# Mutating a minibinder against an HD domain-containing protein

The target is an HD domain-containing protein from Eubacteriales.

Target sequence: MDKLLDLTRDFDAAKAAFEAYLDEYDRADDKIHLKIVHTYGVVDASEDIARRMGLDEEDVQLAKVIGLLHDIGRFEQIRRFDSFEPGTM

Starting binder: MRLLRLSDLSPEQREDVKKFLNKFAPYIKKEAKSPKEQEALYQFVANMHLGFKDYYPDDIEAFIEFVKRAMKVQLKILRSDDADEFLDILNQ

Modelled complex:
């Protein structure tokens, strides 16, 4: 409950949950590292857009969460893809 | 906008993601006014599930409300003059 409530009001709590999710992935892997760096760049860009639009602080926090999560499926794709060759079929 | 490819997931995650998406399908179909908006909302819901499923509270209704609020923000951005920039950023 506290983490979910913080996700709606405090980007730092969403970031903490995202970082905990990443603990299951190899951060030293070049592809994983690059996706983390890219993700935080997107967070900053999403915040800039939301503020330029005049969205209130709650909506700005949600825009940052959208950016934080926008490509999160890539971490599992990288892990699964590198662990198993994709079928050619 | 790049859609989440189900072939990038394990068979178990693919089915789990589909179950989660079905919870939001009526809302997404009601609120999205274009295929572009619909795809963006489905992508976000799938991403929420992949990233935060281990942190879902027992109170799924509160979590569903949070997801819906975030989707409304995404629609506000997609309907603004900044939509193309937002989509470009998300596709980097």
């Amino acid at each position: 409950m506290d983490k979910l409530l913080d996700l709606t009001r405090d980007f730092d709590a969403a970031k903490a949950a995202f970082e905990a999710y990443l603990d299951e992935y190899d951060r030293a892997d070049d592809k994983i590292h690059l996706k983390i760096v890219h993700t935080y760049g997107v967070v900053d860009a999403s915040e800039d857009i939301a503020r330029r639009m005049g969205l209130d602080e709650e909506d700005v926090q949600l825009a940052k969460v959208i950016g934080l999560l926008h490509d999160i499926g890539r971490f599992e794709q990288i892990r699964r893809f590198d662990s198993f060759e994709p079928g050619t079929m | 906008m790049r859609l989440l490819r189900l072939s990038d997931l394990s068979p178990e995650q693919r089915e789990d993601v589909k179950k989660f998406l079905n919870k939001f399908a009526p809302y997404i179909k009601k609120e999205a006014k274009s295929p572009k908006e619909q795809e963006a909302l489905y992508q976000f819901v799938a991403n929420m599930h992949l990233g935060f499923k281990d942190y879902y509270p027992d109170d799924i209704e509160a979590f569903i409300e949070f997801v819906k609020r975030a989707m409304k923000v995404q629609l506000k951005i997609l309907r603004s003059d900044d939509a193309d920039e937002f989509l470009d950023i998300l596709n980097q």

All structures and outcomes here are computed predictions, plausible but untested by experiment.

## Variant 1: Asp8→Glu, Met48→Ser, Gly51→Ser, Leu90→Gln

What do a longer acid and three polar substitutions do to the binder?

Prediction: Together they are neutral, and the starting design remains the current lead. Loop residue Glu8 gains a salt bridge to the target's Arg74, while Ser48 in helix 2 only grazes the target's Leu69, where methionine rested. Gain and loss may cancel.

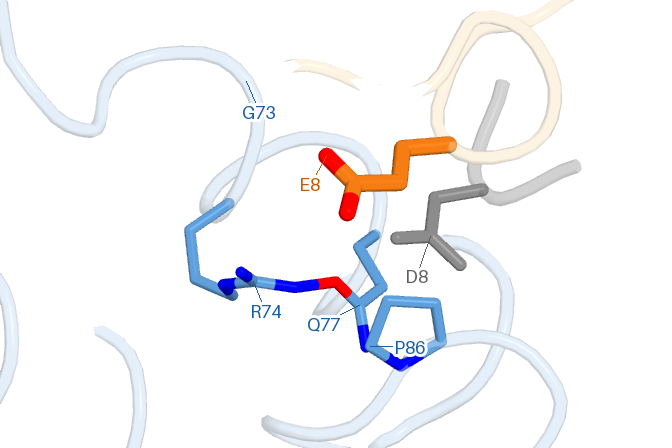
Asp8→Glu near target Arg74, Gln77 and Pro86, with the old side chain gray, the new one orange and target residues blue. Here and below, any dashes link polar atoms that lie close in one sampled model; the discussion ignores those that don't recur across predictions.

## Variant 2: Gly51→Ala, Lys72→Pro, Gln74→Asp, Ala83→Phe

How does the complex respond to mutations across three helices?

Prediction: The modelled interaction gets much weaker, with no reliable binding arrangement. Proline may disrupt helix 3, and Asp74 puts a charge where glutamine lay against the target's hydrophobic Ile66, but neither is tested alone.

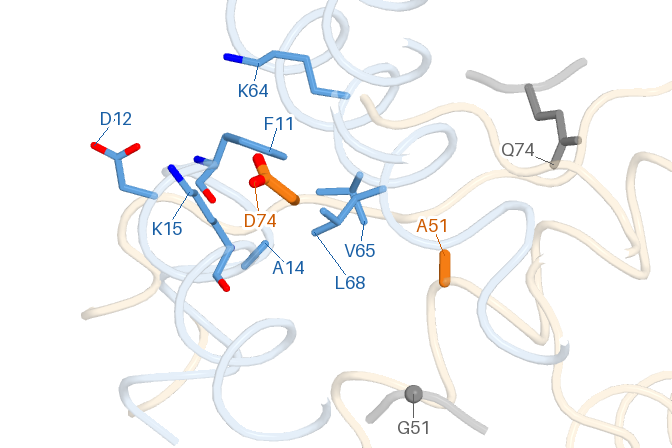
Gly51→Ala and Gln74→Asp, overlaid on the earlier design's pose, with target residues including Phe11, Ala14, Val65 and Leu68.

## Variant 3: Asp8→Leu, Phe66→Leu, Ser80→Leu, Gln92→Leu

What happens when four positions become leucine?

Prediction: This set is computed to be highly unfavorable, leaving the binder's placement uncertain. Phe66 in helix 3 had contacted the target's Leu4, Leu7, Thr8 and Leu62. Leucine may cover that patch less well, or the three polar loop positions may tolerate hydrophobic side chains poorly.

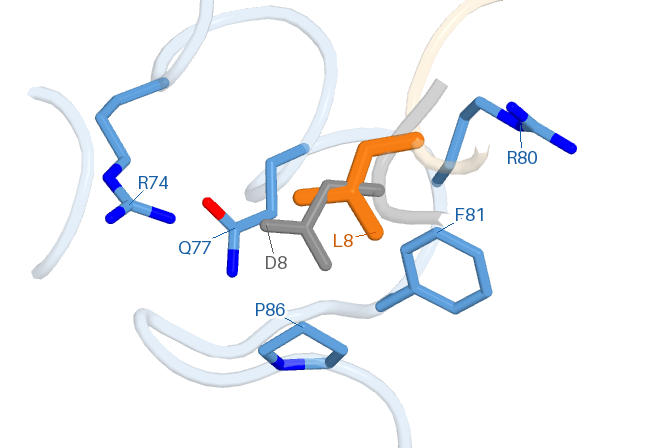
Asp8→Leu with target Arg74, Gln77, Arg80, Phe81 and Pro86.

## Variant 4: Arg2→Asp, Leu9→Lys, Ala62→Val, Val73→Phe

Does an aromatic ring in helix 3, alongside altered N-terminal charges, suit the target?

Prediction: The variant is expected to be a far weaker binder. Phe73 keeps valine's target partners, Asp59, Leu62, Ala63 and Ile66, and adds Leu55, but the binder shifts, perhaps to accommodate the ring. Asp2 also loses arginine's salt bridge to the target's Asp71.

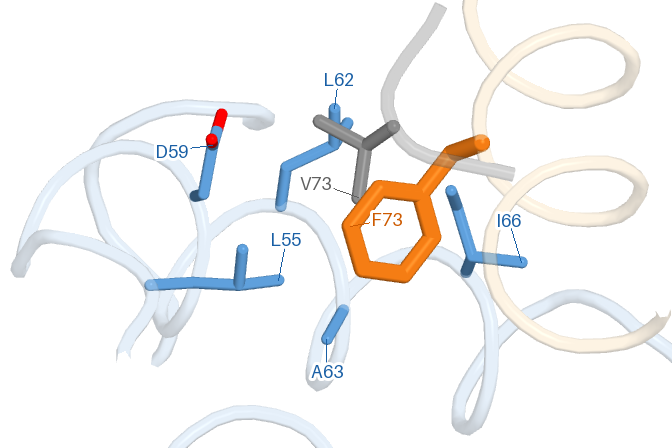
Val73→Phe among target Leu55, Asp59, Leu62, Ala63 and Ile66.

## Variant 5: Asp8→Glu, Lys76→Trp

What if Glu8 is paired with a tryptophan in helix 3?

Prediction: The pair is predicted to destabilize the complex severely, and no dependable pose emerges. Glu8 is tolerated in variant 1, so suspicion falls on Trp76, which adds bulk and cannot form lysine's salt bridge to the target's Asp59.

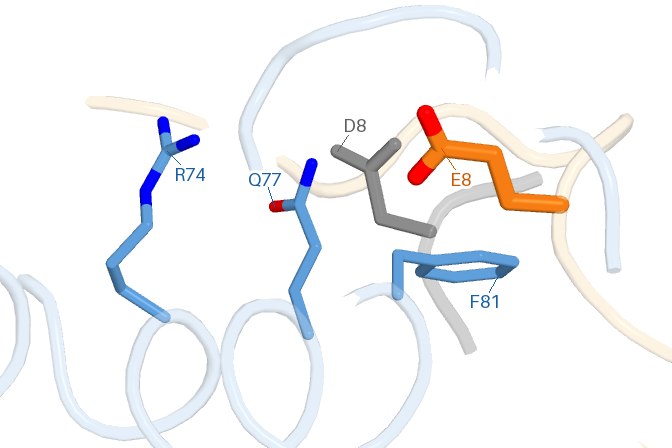
Asp8→Glu beside target Arg74, Gln77 and Phe81.

## Variant 6: Val73→Leu, Asp81→Glu

Does one extra carbon in each side chain matter?

Prediction: The modelled interaction is about as strong as before, so the current lead stays. Leu73 meets the same target residues as valine, and loop residue Glu81 finds no lasting partner. The binder shifts, trading some contacts for others.

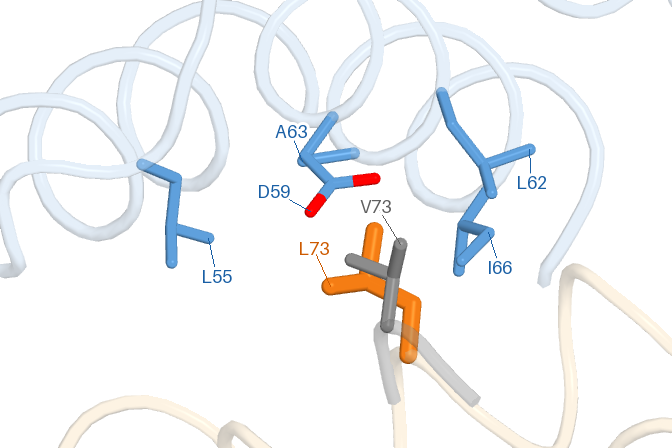
Val73→Leu with target Leu55, Asp59, Leu62, Ala63 and Ile66.

## Variant 7: Phe66→Asp, Asp82→Leu

What follows when helix 3 gains an acid and the next loop loses one?

Prediction: The modelled interaction gets stronger, and this variant becomes the current lead. Leu82 retains contact with the target's Ile49 and adds Arg52; leucine plausibly suits isoleucine and arginine's aliphatic stem. Asp66 keeps the target's Leu7 and Thr8 but gives up other packing and approaches its like-charged Asp6. Leu82 is easier to rationalize, although the credit cannot be separated.

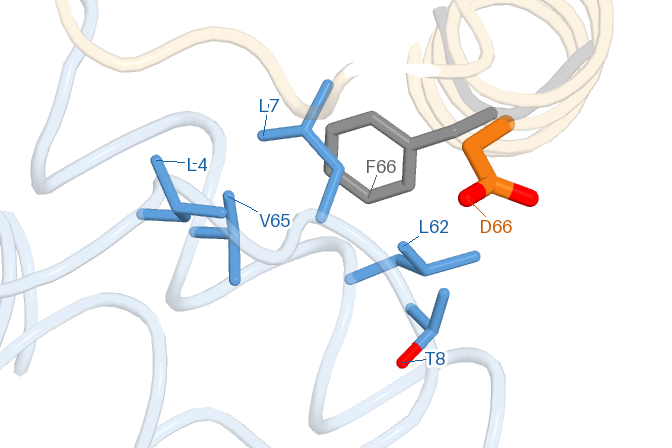
Phe66→Asp with target Leu4, Leu7, Thr8, Leu62 and Val65.

## Variant 8: Gln13→Arg, Gly51→Val, Tyr55→Ser, Val73→Met

With Asp66 and Leu82 carried forward, what comes of adding a charge and redistributing bulk?

Prediction: The combination is computed to be unfavorable. Arg13 gains salt bridges to the target's Glu24 and Glu76, and Val51 nestles against its Phe18, Tyr21, Leu69 and Ile72. However, Ser55 loses tyrosine's contacts with target Met1, Leu5 and Tyr21, and the binder moves, which may outweigh the gains.

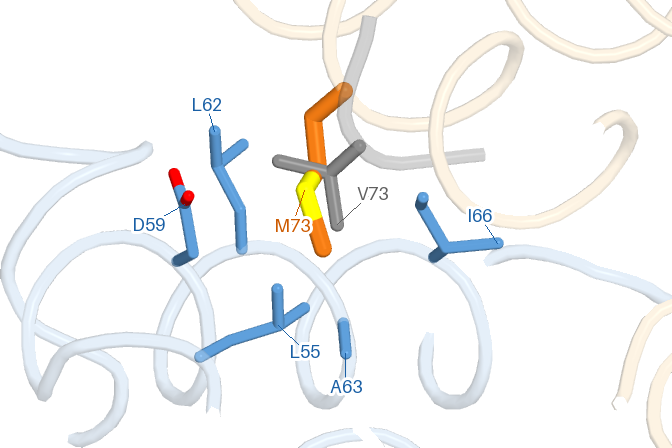
Val73→Met among target Leu55, Asp59, Leu62, Ala63 and Ile66.

## Variant 9: Asn47→Ile, Asp66→Asn, Glu85→Ile, Leu90→Phe

How does a less charged, more hydrophobic interface fare?

Prediction: These mutations are predicted to be strongly deleterious, and the binder cannot be placed reliably. Isoleucine's side chain can reproduce neither Asn47's hydrogen bond to the target's His70 backbone nor Glu85's salt bridge to its Arg52. Either loss could contribute.

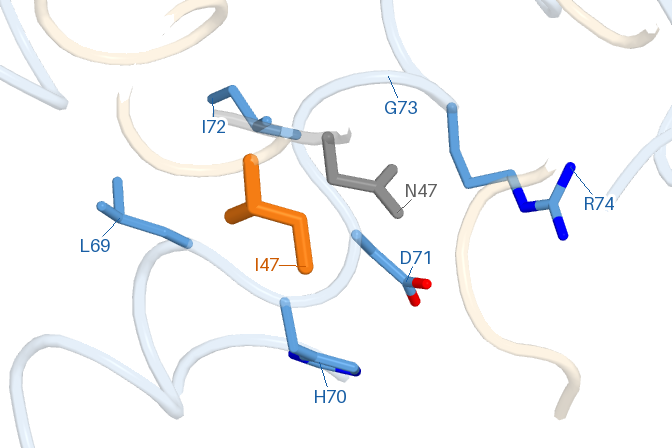
Asn47→Ile beside target residues Leu69 through Arg74.

## Variant 10: Asn47→Glu, Lys76→Asn, Glu85→Leu, Leu90→Tyr

What if charges are relocated and helix 4 gains a tyrosine?

Prediction: A weaker binder is expected. Glu47 pairs with the target's Arg74, and Tyr90 hydrogen-bonds to its Ser46 and Gly67 backbone. Yet Glu47 also sits near the target's acidic Asp71, and the salt bridges of binder Lys76 and Glu85 disappear. The new bonds apparently fail to compensate.

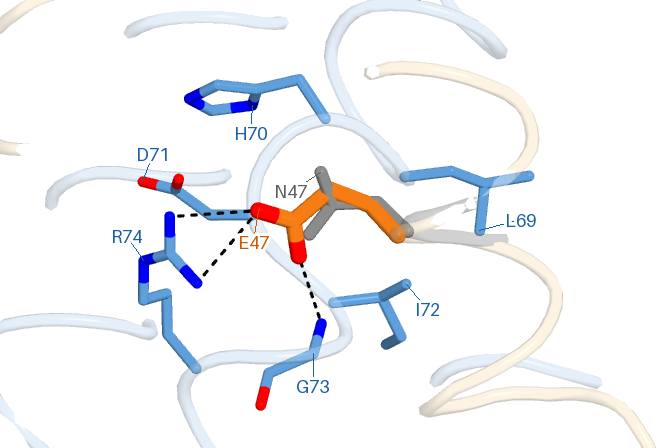
Asn47→Glu with target residues including His70, Asp71, Gly73 and Arg74.

## Variant 11: Gly51→Arg, Val67→Leu, Lys76→Met, Leu90→Lys

How do new positive charges in helices 2 and 4 combine with a more hydrophobic helix 3?

Prediction: They are predicted to destabilize the complex greatly, leaving no trustworthy pose. Arginine may crowd the target's Tyr21 and Ile72, which glycine only brushed, and Met76 cannot form a salt bridge with its Asp59.

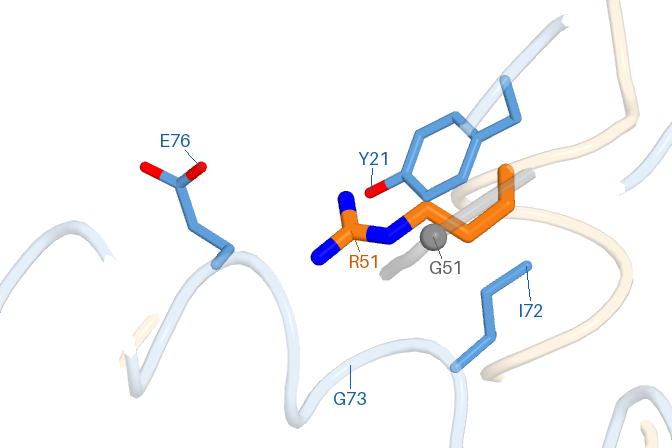
Gly51→Arg near target Tyr21, Ile72, Gly73 and Glu76.

## Variant 12: Phe44→Leu, Ala62→Lys, Val73→Leu, Leu90→Met

What results from reshaping three hydrophobic side chains and adding a lysine?

Prediction: The set is predicted to stabilize the complex, and all four mutations join the current lead. Flexible Met90 in helix 4 reaches the target's Ile66 and Gly67 as well as His70. Leu44 keeps target Ile66 but releases Leu69, and in the shifted pose binder Asn47 gains a hydrogen bond to that leucine's backbone. This refitting may outweigh placing Lys62 near the target's positive Arg9. Leu73 appears in neutral variant 6, so it is unlikely to explain the gain alone.

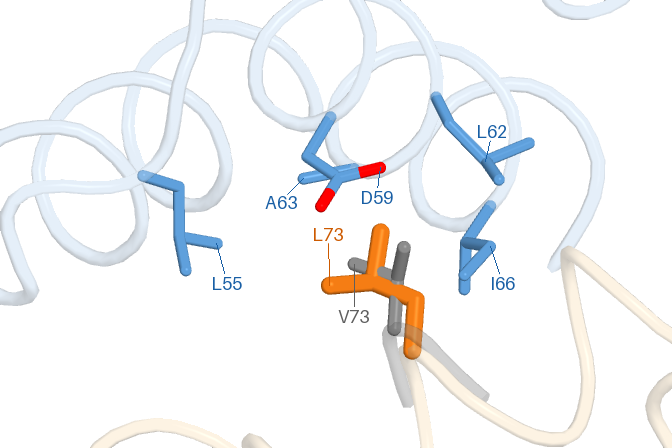
Val73→Leu amid target Leu55, Asp59, Leu62, Ala63 and Ile66.

## Variant 13: His49→Tyr, Phe52→Ile

What is the effect of replacing two rings in helix 2?

Prediction: The modelled interaction gets weaker. Phe52 spans the target's Leu7, Ala14, Ala17, Val65 and Leu69, whereas Ile52 reaches only the leucines. Binder position 49 has no persistent target contact either way, so an underfilled hydrophobic pocket is the likelier cause.

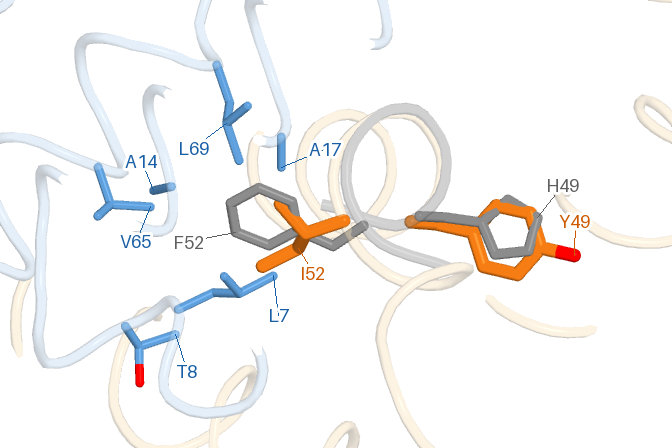
Phe52→Ile and His49→Tyr with target residues including Leu7, Ala14, Ala17, Val65 and Leu69.

## Variant 14: Arg5→Leu, Tyr55→Arg, Tyr56→Phe, Leu73→Lys

What happens with more hydrophobic loops and more basic helices?

Prediction: This is expected to be a much weaker binder. Lys73 forms a salt bridge with the target's Asp59 but abandons its Ala63 and Ile66, while Arg55 loses target Leu7. Charged side chains seem poor substitutes on these nonpolar surfaces.

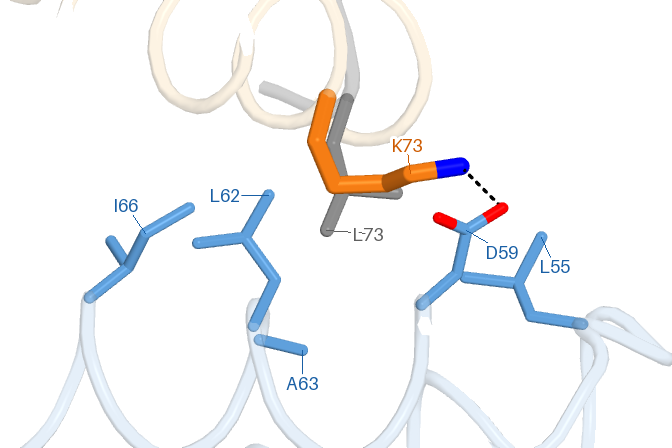
Leu73→Lys with target Leu55, Asp59, Leu62, Ala63 and Ile66.

## Variant 15: Leu73→Ile, Ser80→Asn, Glu85→Lys, Met90→Val

How does a charge reversal in helix 4 fare alongside three milder mutations?

Prediction: The result is computed to be unfavorable. Ile73 and Asn80 keep their predecessors' partners. The likelier costs are Lys85, which faces the target's Arg52 with a like charge instead of a salt bridge, and the shorter Val90, which loses target Ile66 and Gly67.

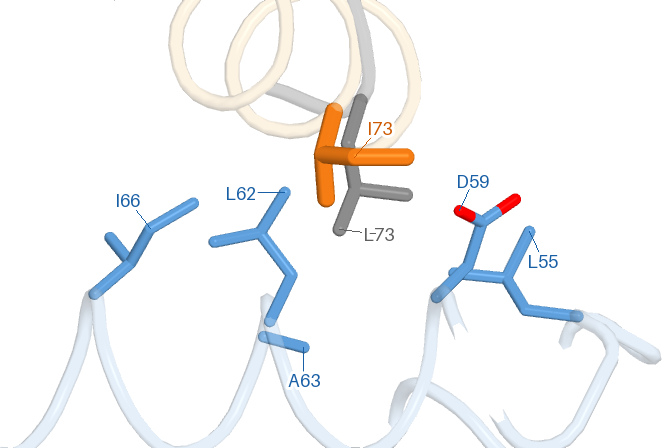
Leu73→Ile among target Leu55, Asp59, Leu62, Ala63 and Ile66.

## Variant 16: Asn47→Met, Asp66→His, Phe86→Asn, Met90→Thr

What if helix 2 becomes less polar, helix 4 more polar, and helix 3 loses an acid?

Prediction: These mutations are predicted to be deleterious. Met47 preserves packing but loses the hydrogen bonds to the target backbone, and His66 lacks aspartate's salt bridge to target Arg9. Asn86 scarcely reaches target Ile49, and Thr90 retains only target His70. Any of these losses could matter.

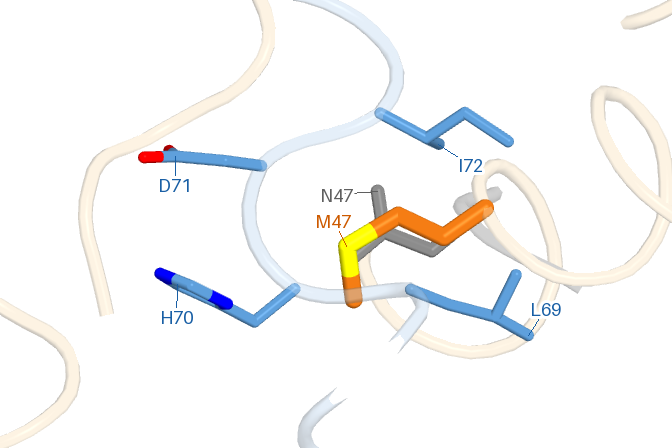
Asn47→Met beside target Leu69, His70, Asp71 and Ile72.

## Phe44→Leu, Ala62→Lys, Phe66→Asp, Val73→Leu, Asp82→Leu and Leu90→Met together

Variant 12, which inherits the mutations of variant 7, is the best overall. Its interface is modelled with confidence, and it is expected to be a far stronger binder than the starting design.

Final binder: MRLLRLSDLSPEQREDVKKFLNKFAPYIKKEAKSPKEQEALYQLVANMHLGFKDYYPDDIEKFIEDVKRAMKLQLKILRSDLADEFLDIMNQ

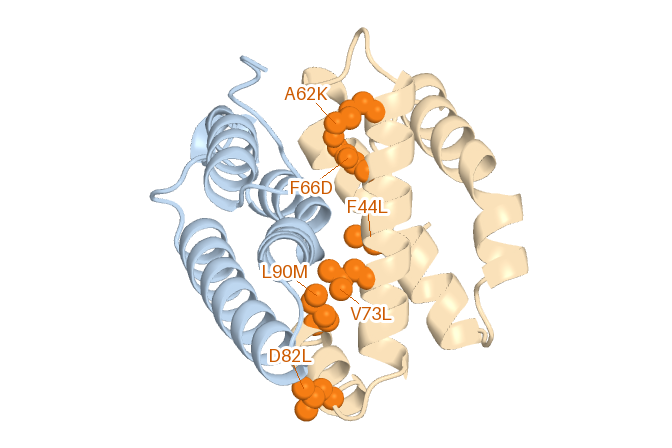
The final complex, with the target pale blue, the binder pale orange and side chains that differ from the start as orange spheres.

## What this target wants from a binder

Because mutations come in groups, preferences at single positions are inferences. The predictions favor a well-fitted hydrophobic core: an aromatic Phe52 in the pocket bounded by target Leu7 and Leu69, leucine or valine at binder position 73 against target Leu62 and Ile66, and Leu44 and flexible Met90 also meeting that isoleucine. The binder's Leu82, Phe86 and Ile89 cover target Ile49.

They also favor specific polar partners: binder Asn47 hydrogen-bonding to the backbone of target Leu69 and His70, and binder Asp66 and Glu85 pairing with target Arg9 and Arg52, respectively. Binder Lys76 seems worth keeping, since every variant replacing it fares worse, although it finally rests against target Leu55 without its earlier salt bridge.

On the binder, the predictions argue against bulk at position 51, a smaller side chain at 52, a ring or charge at 73, losing the acid at 85, and proline within helix 3.